# Mutating a minibinder against an Exiguobacterium NERD domain-containing protein

Target sequence: MLQVMAKKMTPLEERRFFSFKRSVPSKVNDLELVCDQVRHICRYDWMLFENVELDRRMKIEFALIGPKGLFLVLVNQEAAVLLSDQTYHVEDEQRVQRVEQRHPVIEAQRLTKHVRSLLKAEGVSIPVHTMIVFKQAPKLRMTRVKFPIGQSFAAIKPWIARRQGTPVTEKDRKQVAFILANHQK

Starting binder: MVFKIKLAKRVFLLVRQDKDGLWQAILALKRAGILYVLRSARAPERELRRVIRRLRRFYRRLRRRRRR

Co-folded model of the target and the binder:
Amino acid sequence: MLQVMAKKMTPLEERRFFSFKRSVPSKVNDLELVCDQVRHICRYDWMLFENVELDRRMKIEFALIGPKGLFLVLVNQEAAVLLSDQTYHVEDEQRVQRVEQRHPVIEAQRLTKHVRSLLKAEGVSIPVHTMIVFKQAPKLRMTRVKFPIGQSFAAIKPWIARRQGTPVTEKDRKQVAFILANHQK
Amino acid sequence: MVFKIKLAKRVFLLVRQDKDGLWQAILALKRAGILYVLRSARAPERELRRVIRRLRRFYRRLRRRRRR
């Protein structure tokens, strides 16, 4: 019997195992870019969830649990995006009249509040931070977007590094992982 | 109380009982200081062994599908 099958996983096997059922090369690349940001911050084991779908159709592309808290990375794939504190517009090639869509900052705030509520319901109080990463840099109409926006995944490391406070215990970090797992679709 | 079960050199199950008495399990792969959550499950105690077995099979299936 092959009961020791996982004893010698190669780096290629680990990549395929981790990226299982992923047909998009950019998703594999995105994961490695995010992991690279976290590896350089501290020597603790970070826990990473990928593509967490919560109740009420809320999706988190990457959730990172570490000594500074829970970090939620929302990835926006849209090209030709105009973003300000009042406006979110996806520009198309035909100059179609701007149509108001769900503002990604408002949705990110709703998501963050929901996650904090899930943690509070189980008596866990840790910092929860959210960043929206635009894979194609948005055109910012004004400098007044008061929310963490990344114009690439490289923004993640300095964003996490700027957080201050008492390190989150391993117990709390594990509890957060189970809470996320419990509410994942 | 969280129990950690080593399934392979870099593959772990994290298991706990929640406040509702249900058991939760997280299958994780450790690579370069990061625990990648691959799958999770939640079940009553009577199903816990079945859940753990299913997660082991999931890992084994993923490994087998990596053949050349």
């Amino acid at each position: 019997m092959l009961q020791v099958m996982a004893k010698k996983m190669t780096p290629l096997e680990e990549r395929r195992f981790f990226s299982f059922k992923r047909s998009v090369p950019s998703k594999v690349n995105d994961l490695e870019l995010v992991c690279d940001q976290v590896r350089h911050i501290c020597r603790y084991d970070w826990m990473l969830f990928e593509n967490v779908e919560l109740d009420r159709r809320m999706k988190i592309e990457f959730a990172l649990i570490g000594p500074k808290g829970l970090f939620l990375v929302l990835v926006n794939q849209e090209a030709a995006v105009l973003l300000s504190d009042q406006t979110y517009h996806v520009e198309d090639e035909q100059r179609v009249q701007r149509v108001e869509q769900r503002h990604p900052v408002i949705e990110a705030q709703r998501l963050t509040k929901h996650v904090r509520s899930l943690l509070k319901a189980e008596g866990v109080s840790i910092p929860v931070h959210t960043m929206i990463v635009f894979k194609q840099a948005p055109k910012l109409r004004m400098t007044r977007v008061k929310f963490p926006i990344g114009q690439s995944f490289a923004a993640i490391k300095p964003w996490i590094a700027r957080r201050q406070g008492t390190p989150v215990t391993e117990k709390d970090r594990k509890q957060v992982a189970f809470i996320l797992a419990n509410h994942q679709k | 109380m969280v129990f950690k079960i080593k399934l392979a050199k870099r593959v772990f199950l994290l298991v706990r009982q929640d406040k509702d008495g249900l058991w939760q399990a997280i299958l994780a792969l450790k690579r370069a200081g990061i625990l990648y959550v691959l799958r999770s499950a939640r079940a009553p105690e009577r199903e816990l062994r079945r859940v753990i077995r299913r997660l082991r099979r999931f890992y084994r299936r993923l490994r087998r599908r990596r053949r050349r």

All structures here are computed, not measured, as is every verdict on whether a mutation helps, hurts or preserves binding.

## Trial 1: Leu35 to His, Val37 to Ala

Problem: What do these mutations in the binder's fourth strand do?

Solution: Computed binding goes down sharply, so the starting design remains the incumbent. Leu35 and Val37 pair with the backbone of target Trp46 and Leu48, their side chains covering Met47, Leu48 and Phe49. The variant cannot be placed reliably, perhaps because polar histidine and small alanine bury this hydrophobic strand poorly.

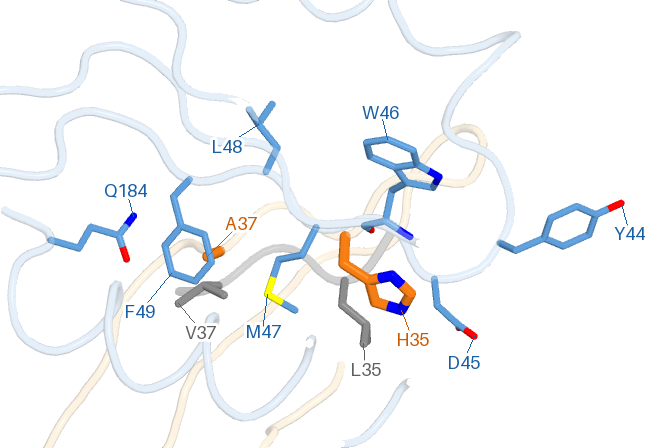
Leu35 to His and Val37 to Ala near target Trp46 to Phe49, with old side chains gray, new ones orange and target residues blue. Dashes in these pictures mark polar contacts in a single prediction; only those that persist from model to model count as bonds in the text.

## Trial 2: Arg31 to Trp, Arg63 to Gly

Problem: How does replacing a strand arginine and a helix arginine affect binding?

Solution: Predicted affinity is lower, and both mutations are dropped. Neither arginine has a steady target contact. Trp31 reaches target Cys35, but the binder moves, breaking its Arg16 salt bridge to target Glu122. Gly63 contacts nothing and may also loosen the helix.

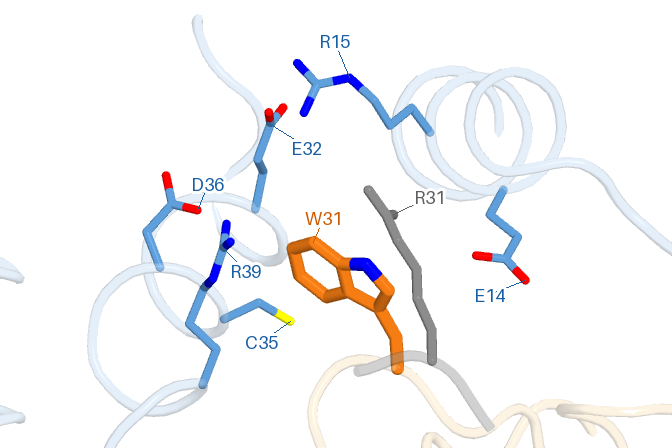
Arg31 to Trp near target Cys35 and Arg39.

## Trial 3: Ala28 to Phe

Problem: What follows from an aromatic ring in the third strand?

Solution: The modelled interaction gets much stronger, making this the incumbent. Alanine has no lasting contact, whereas Phe28 rests against target Met47, a flexible, nonpolar partner well suited to a ring. The binder resettles, with Lys30 trading its salt bridge to target Asp45 for contact with Tyr44. Better burial of Met47 probably explains the gain.

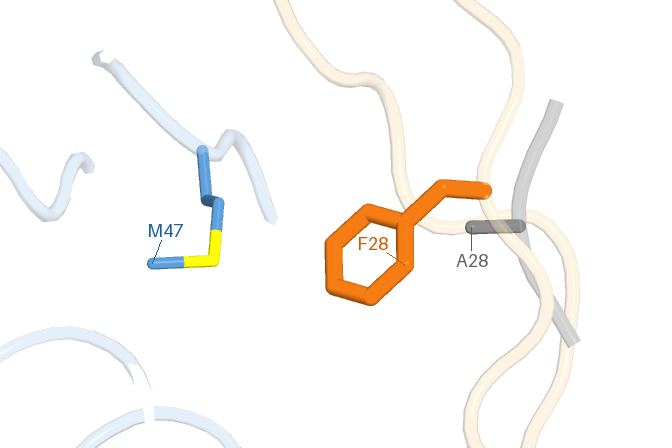
Ala28 to Phe beside target Met47.

## Trial 4: Phe28 to Arg, Arg39 to His

Problem: How do these mutations in neighboring strands fare?

Solution: The variant is expected to be a far weaker binder, and the incumbent stays. No dependable binding arrangement emerges. Binder Arg39 has no stable contact to lose here, so swapping the ring beside target Met47 for a charge is the likelier cause, though that is not tested alone.

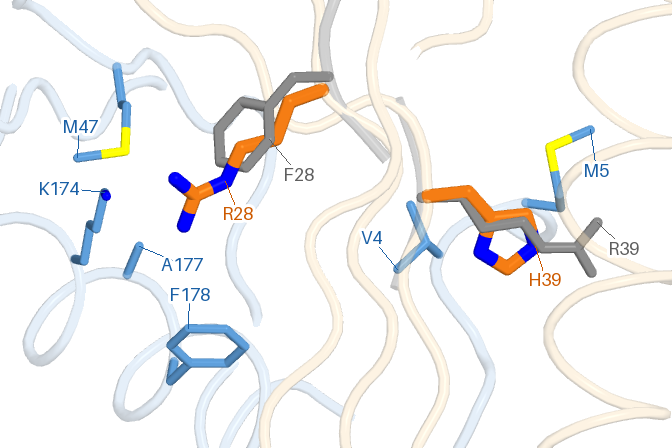
Phe28 to Arg and Arg39 to His, laid onto the earlier pose, with target Met47 and Phe178.

## Trial 5: Lys30 to Ala, Leu35 to Tyr

Problem: What happens when one strand side chain shrinks and another grows?

Solution: Computed binding goes down, leaving the incumbent in place. Ala30 still meets target Tyr44. Tyr35 keeps the backbone pairing and leucine's contacts with target Tyr44 and Met47, but no longer lies against Trp46. The binder moves, possibly to accommodate the rigid ring, although either mutation could be responsible.

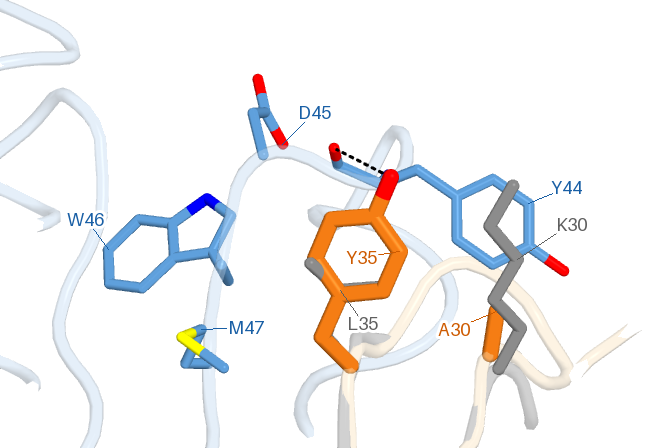
Lys30 to Ala and Leu35 to Tyr near target Tyr44, Trp46 and Met47.

## Trial 6: Ala41 to Pro

Problem: What does proline do in the fourth strand?

Solution: Predicted affinity is far lower, and alanine stays. Ala41 has no steady contact; Pro41 only grazes target Asn51, with the binder docked differently. Proline lacks a backbone NH and restricts the chain, so it probably distorts the strand that pairs with the target.

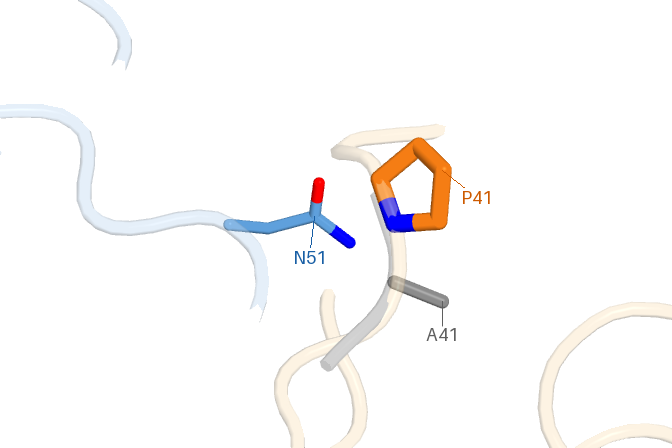
Ala41 to Pro near target Asn51.

## Trial 7: Gln24 to Val, Gly33 to Trp

Problem: What comes of making a strand position and a loop position more hydrophobic?

Solution: The pair is expected to reduce affinity greatly and is discarded. In the incumbent, Gln24 hydrogen-bonds to the backbone of target Phe178, and Gly33's backbone bonds to target Tyr44. The variant finds no convincing placement. Valine's side chain cannot hydrogen-bond, and tryptophan may not fit the loop.

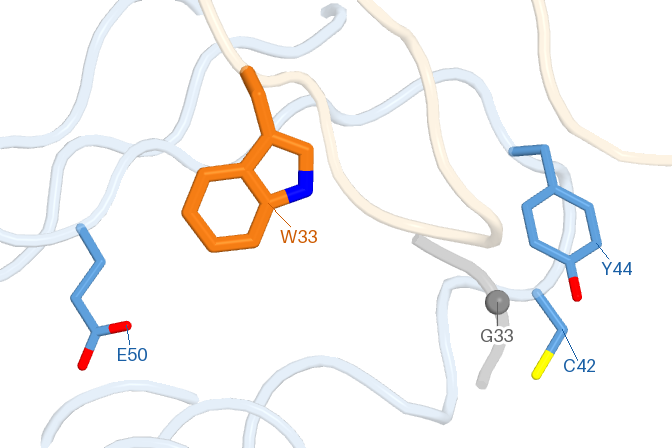
Gly33 to Trp, laid onto the earlier pose, near target Cys42 and Tyr44.

## Trial 8: Leu14 to Val, Lys30 to Arg

Problem: What is the effect of these chemically conservative strand mutations?

Solution: The modelled interaction gets much weaker, so neither is kept. Leu14 spans target Lys174 and Phe178, while the shorter valine reaches only Phe178. Arg30 gives up lysine's contact with target Tyr44, and Gly33's bond there disappears as the binder moves. Side-chain shape seems to matter, though the mutations' effects cannot be separated.

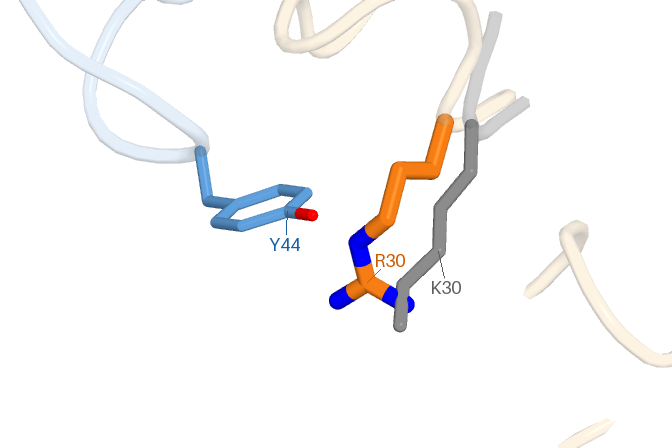
Lys30 to Arg near target Tyr44.

## Trial 9: Ala32 to Asp, Tyr36 to His

Problem: How does a loop acid combine with a smaller ring in the fourth strand?

Solution: Computed binding goes up, and this variant becomes the incumbent. Asp32, like alanine, only skims target Arg39 and Tyr44. His36 loses tyrosine's hydrogen bond to target Glu50 and merely brushes Leu31, Cys35 and Leu48. The gain may instead come from repositioning: binder Leu22, Ile34 and Arg39 now meet target Phe17, Arg39 and Phe20, respectively. Neither mutation can be credited alone.

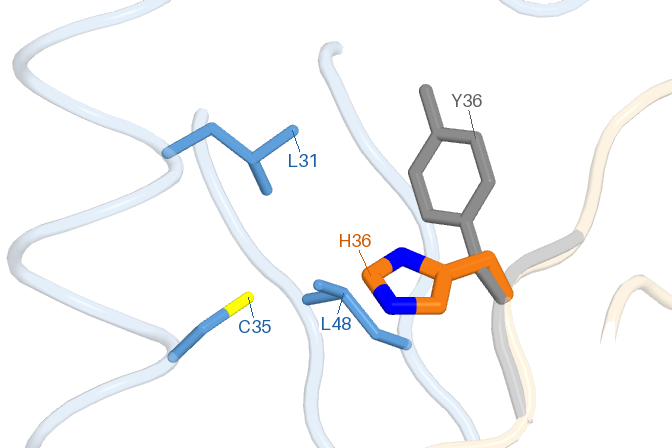
Tyr36 to His near target Leu31, Cys35 and Leu48.

## Trial 10: Phe28 to Leu, Arg42 to Glu

Problem: What results from removing a ring and reversing a charge in the strands?

Solution: This is expected to be a weaker binder, so the incumbent holds. Leu28 hardly reaches target Met47. Glu42 keeps the backbone pairing with target Ser19 and exchanges arginine's hydrogen bond to Asn182 for a salt bridge with target Arg16. That bridge may not compensate for leaving Met47 less covered.

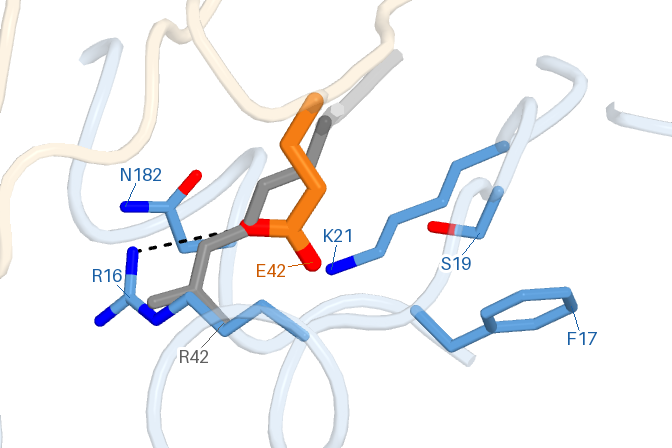
Arg42 to Glu near target Arg16, Ser19 and Asn182.

## Trial 11: Ile26 to Val

Problem: What does trimming one carbon from this third-strand residue do?

Solution: Predicted affinity is about the same, and isoleucine is retained. Ile26 lies against target Ala177, Phe178 and Ala181; valine keeps only Phe178. The aromatic ring appears to be the partner that matters most.

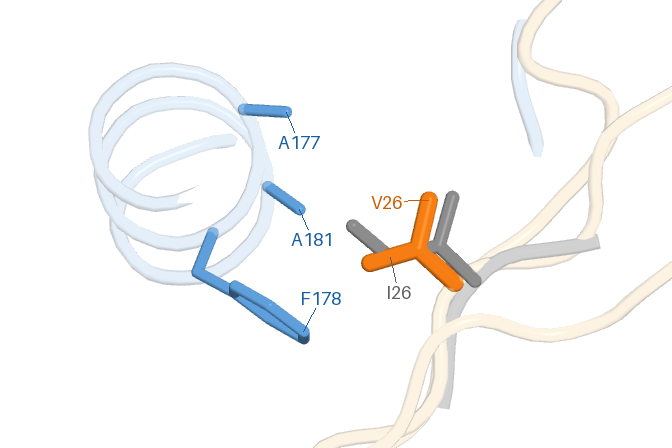
Ile26 to Val beside target Ala177, Phe178 and Ala181.

## Trial 12: Ile26 to Ala

Problem: And what does alanine do at the same position?

Solution: Computed binding goes down steeply, so Ile26 stays. Alanine scarcely reaches target Phe178. The binder slips, its Val2 leaving that ring and its Arg16 losing the salt bridge to target Glu122. Together with the valine result, this suggests a need for enough nonpolar bulk to cover Phe178.

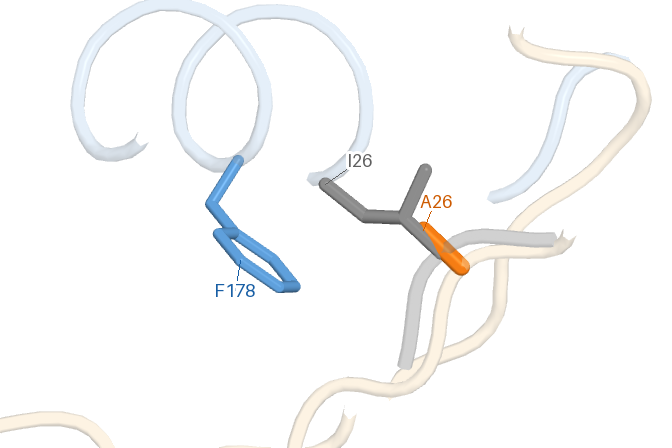
Ile26 to Ala beside target Phe178.

## Trial 13: Arg39 to Lys, Arg63 to Leu

Problem: How does the binder respond to these strand and helix mutations?

Solution: The modelled interaction is essentially unchanged, as is the incumbent. Lys39 preserves arginine's contact with target Phe20 and no longer holds a positive charge close to target Arg22, without evident benefit. Position 63 stays clear of the target with either residue.

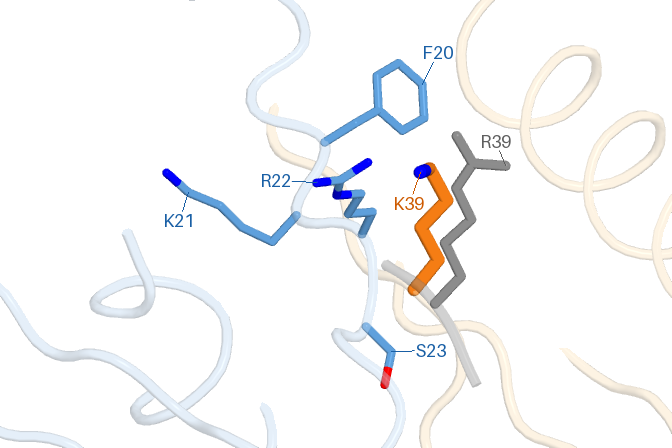
Arg39 to Lys near target Phe20 and Arg22.

## Trial 14: Ile34 to Val

Problem: What does shortening this fourth-strand side chain do?

Solution: Predicted affinity holds roughly level, and Ile34 remains. Valine keeps target Cys35 and Leu48 but lets go of Val38 and Arg39, while the binder's helix loses contacts with target Phe18. A smaller branched hydrophobe apparently suffices.

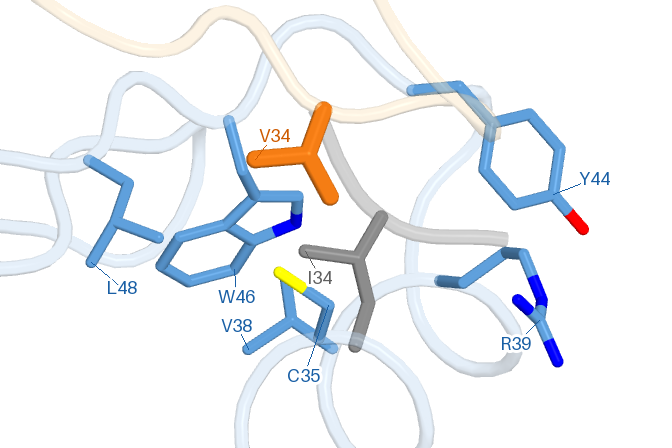
Ile34 to Val among target Cys35, Val38, Arg39 and Leu48.

## Trial 15: Arg42 to Ser

Problem: What happens with a small polar residue at this strand position?

Solution: Computed binding hardly changes, and the incumbent carries on. Serine loses arginine's hydrogen bond to target Asn182 and its backbone pairing with Ser19. Binder Gln24 switches its hydrogen bond from target Phe178 to Asn182, which may compensate. Arg42 looks dispensable.

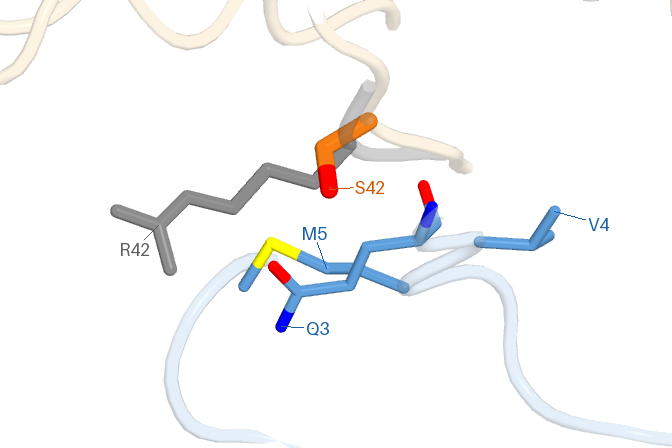
Arg42 to Ser, with target Gln3, Val4 and Met5.

## Trial 16: Ala43 to Trp

Problem: What does a large ring do late in the fourth strand?

Solution: The mutation is expected to reduce affinity and is dropped. Ala43 nestles against target Phe18, whereas tryptophan loses that contact and only glances off Phe17. Binder Arg10 and Gly33 also lose hydrogen bonds to target Tyr44. The ring is probably too bulky for this spot.

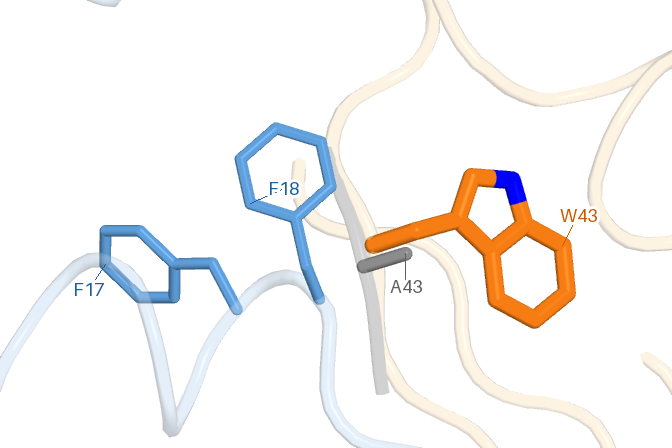
Ala43 to Trp beside target Phe17 and Phe18.

## The final design

The best design, from trial 9, carries Ala28 to Phe, Ala32 to Asp and Tyr36 to His. Its interface is confidently modelled, and its predicted affinity is far higher than the starting binder's.

Final binder: MVFKIKLAKRVFLLVRQDKDGLWQAILFLKRDGILHVLRSARAPERELRRVIRRLRRFYRRLRRRRRR

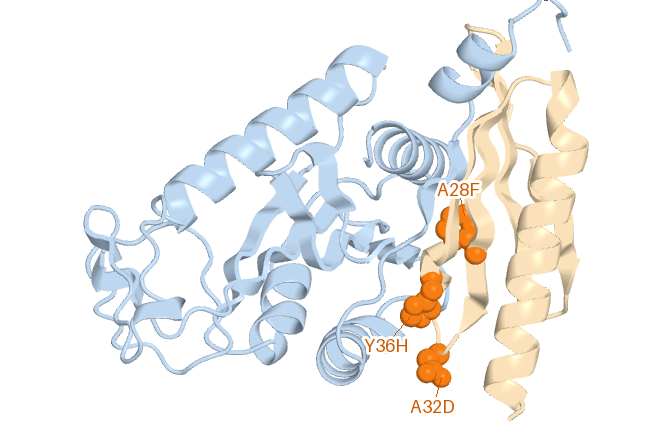
The final complex, with the target pale blue, the binder pale orange and mutated side chains as orange spheres.

## What this target wants

The predictions favor a regular fourth strand that pairs with target Trp46 and Leu48, with nonpolar Leu35 and Val37 alongside. They favor an aromatic ring at binder position 28 against target Met47, and isoleucine or valine at 26 against target Phe178, which binder Val2 and Leu14 also cover. Position 34 accepts either of those branched residues, while 43 prefers alanine to tryptophan beside target Phe18. Asp32 and His36 are favored as a pair, and binder positions 39, 42 and 63 tolerate some change.

Avoid proline at 41 and alanine at 26. On the less certain evidence of paired mutations, also keep Leu14, Gln24, Lys30 and Gly33, and avoid a charge at 28.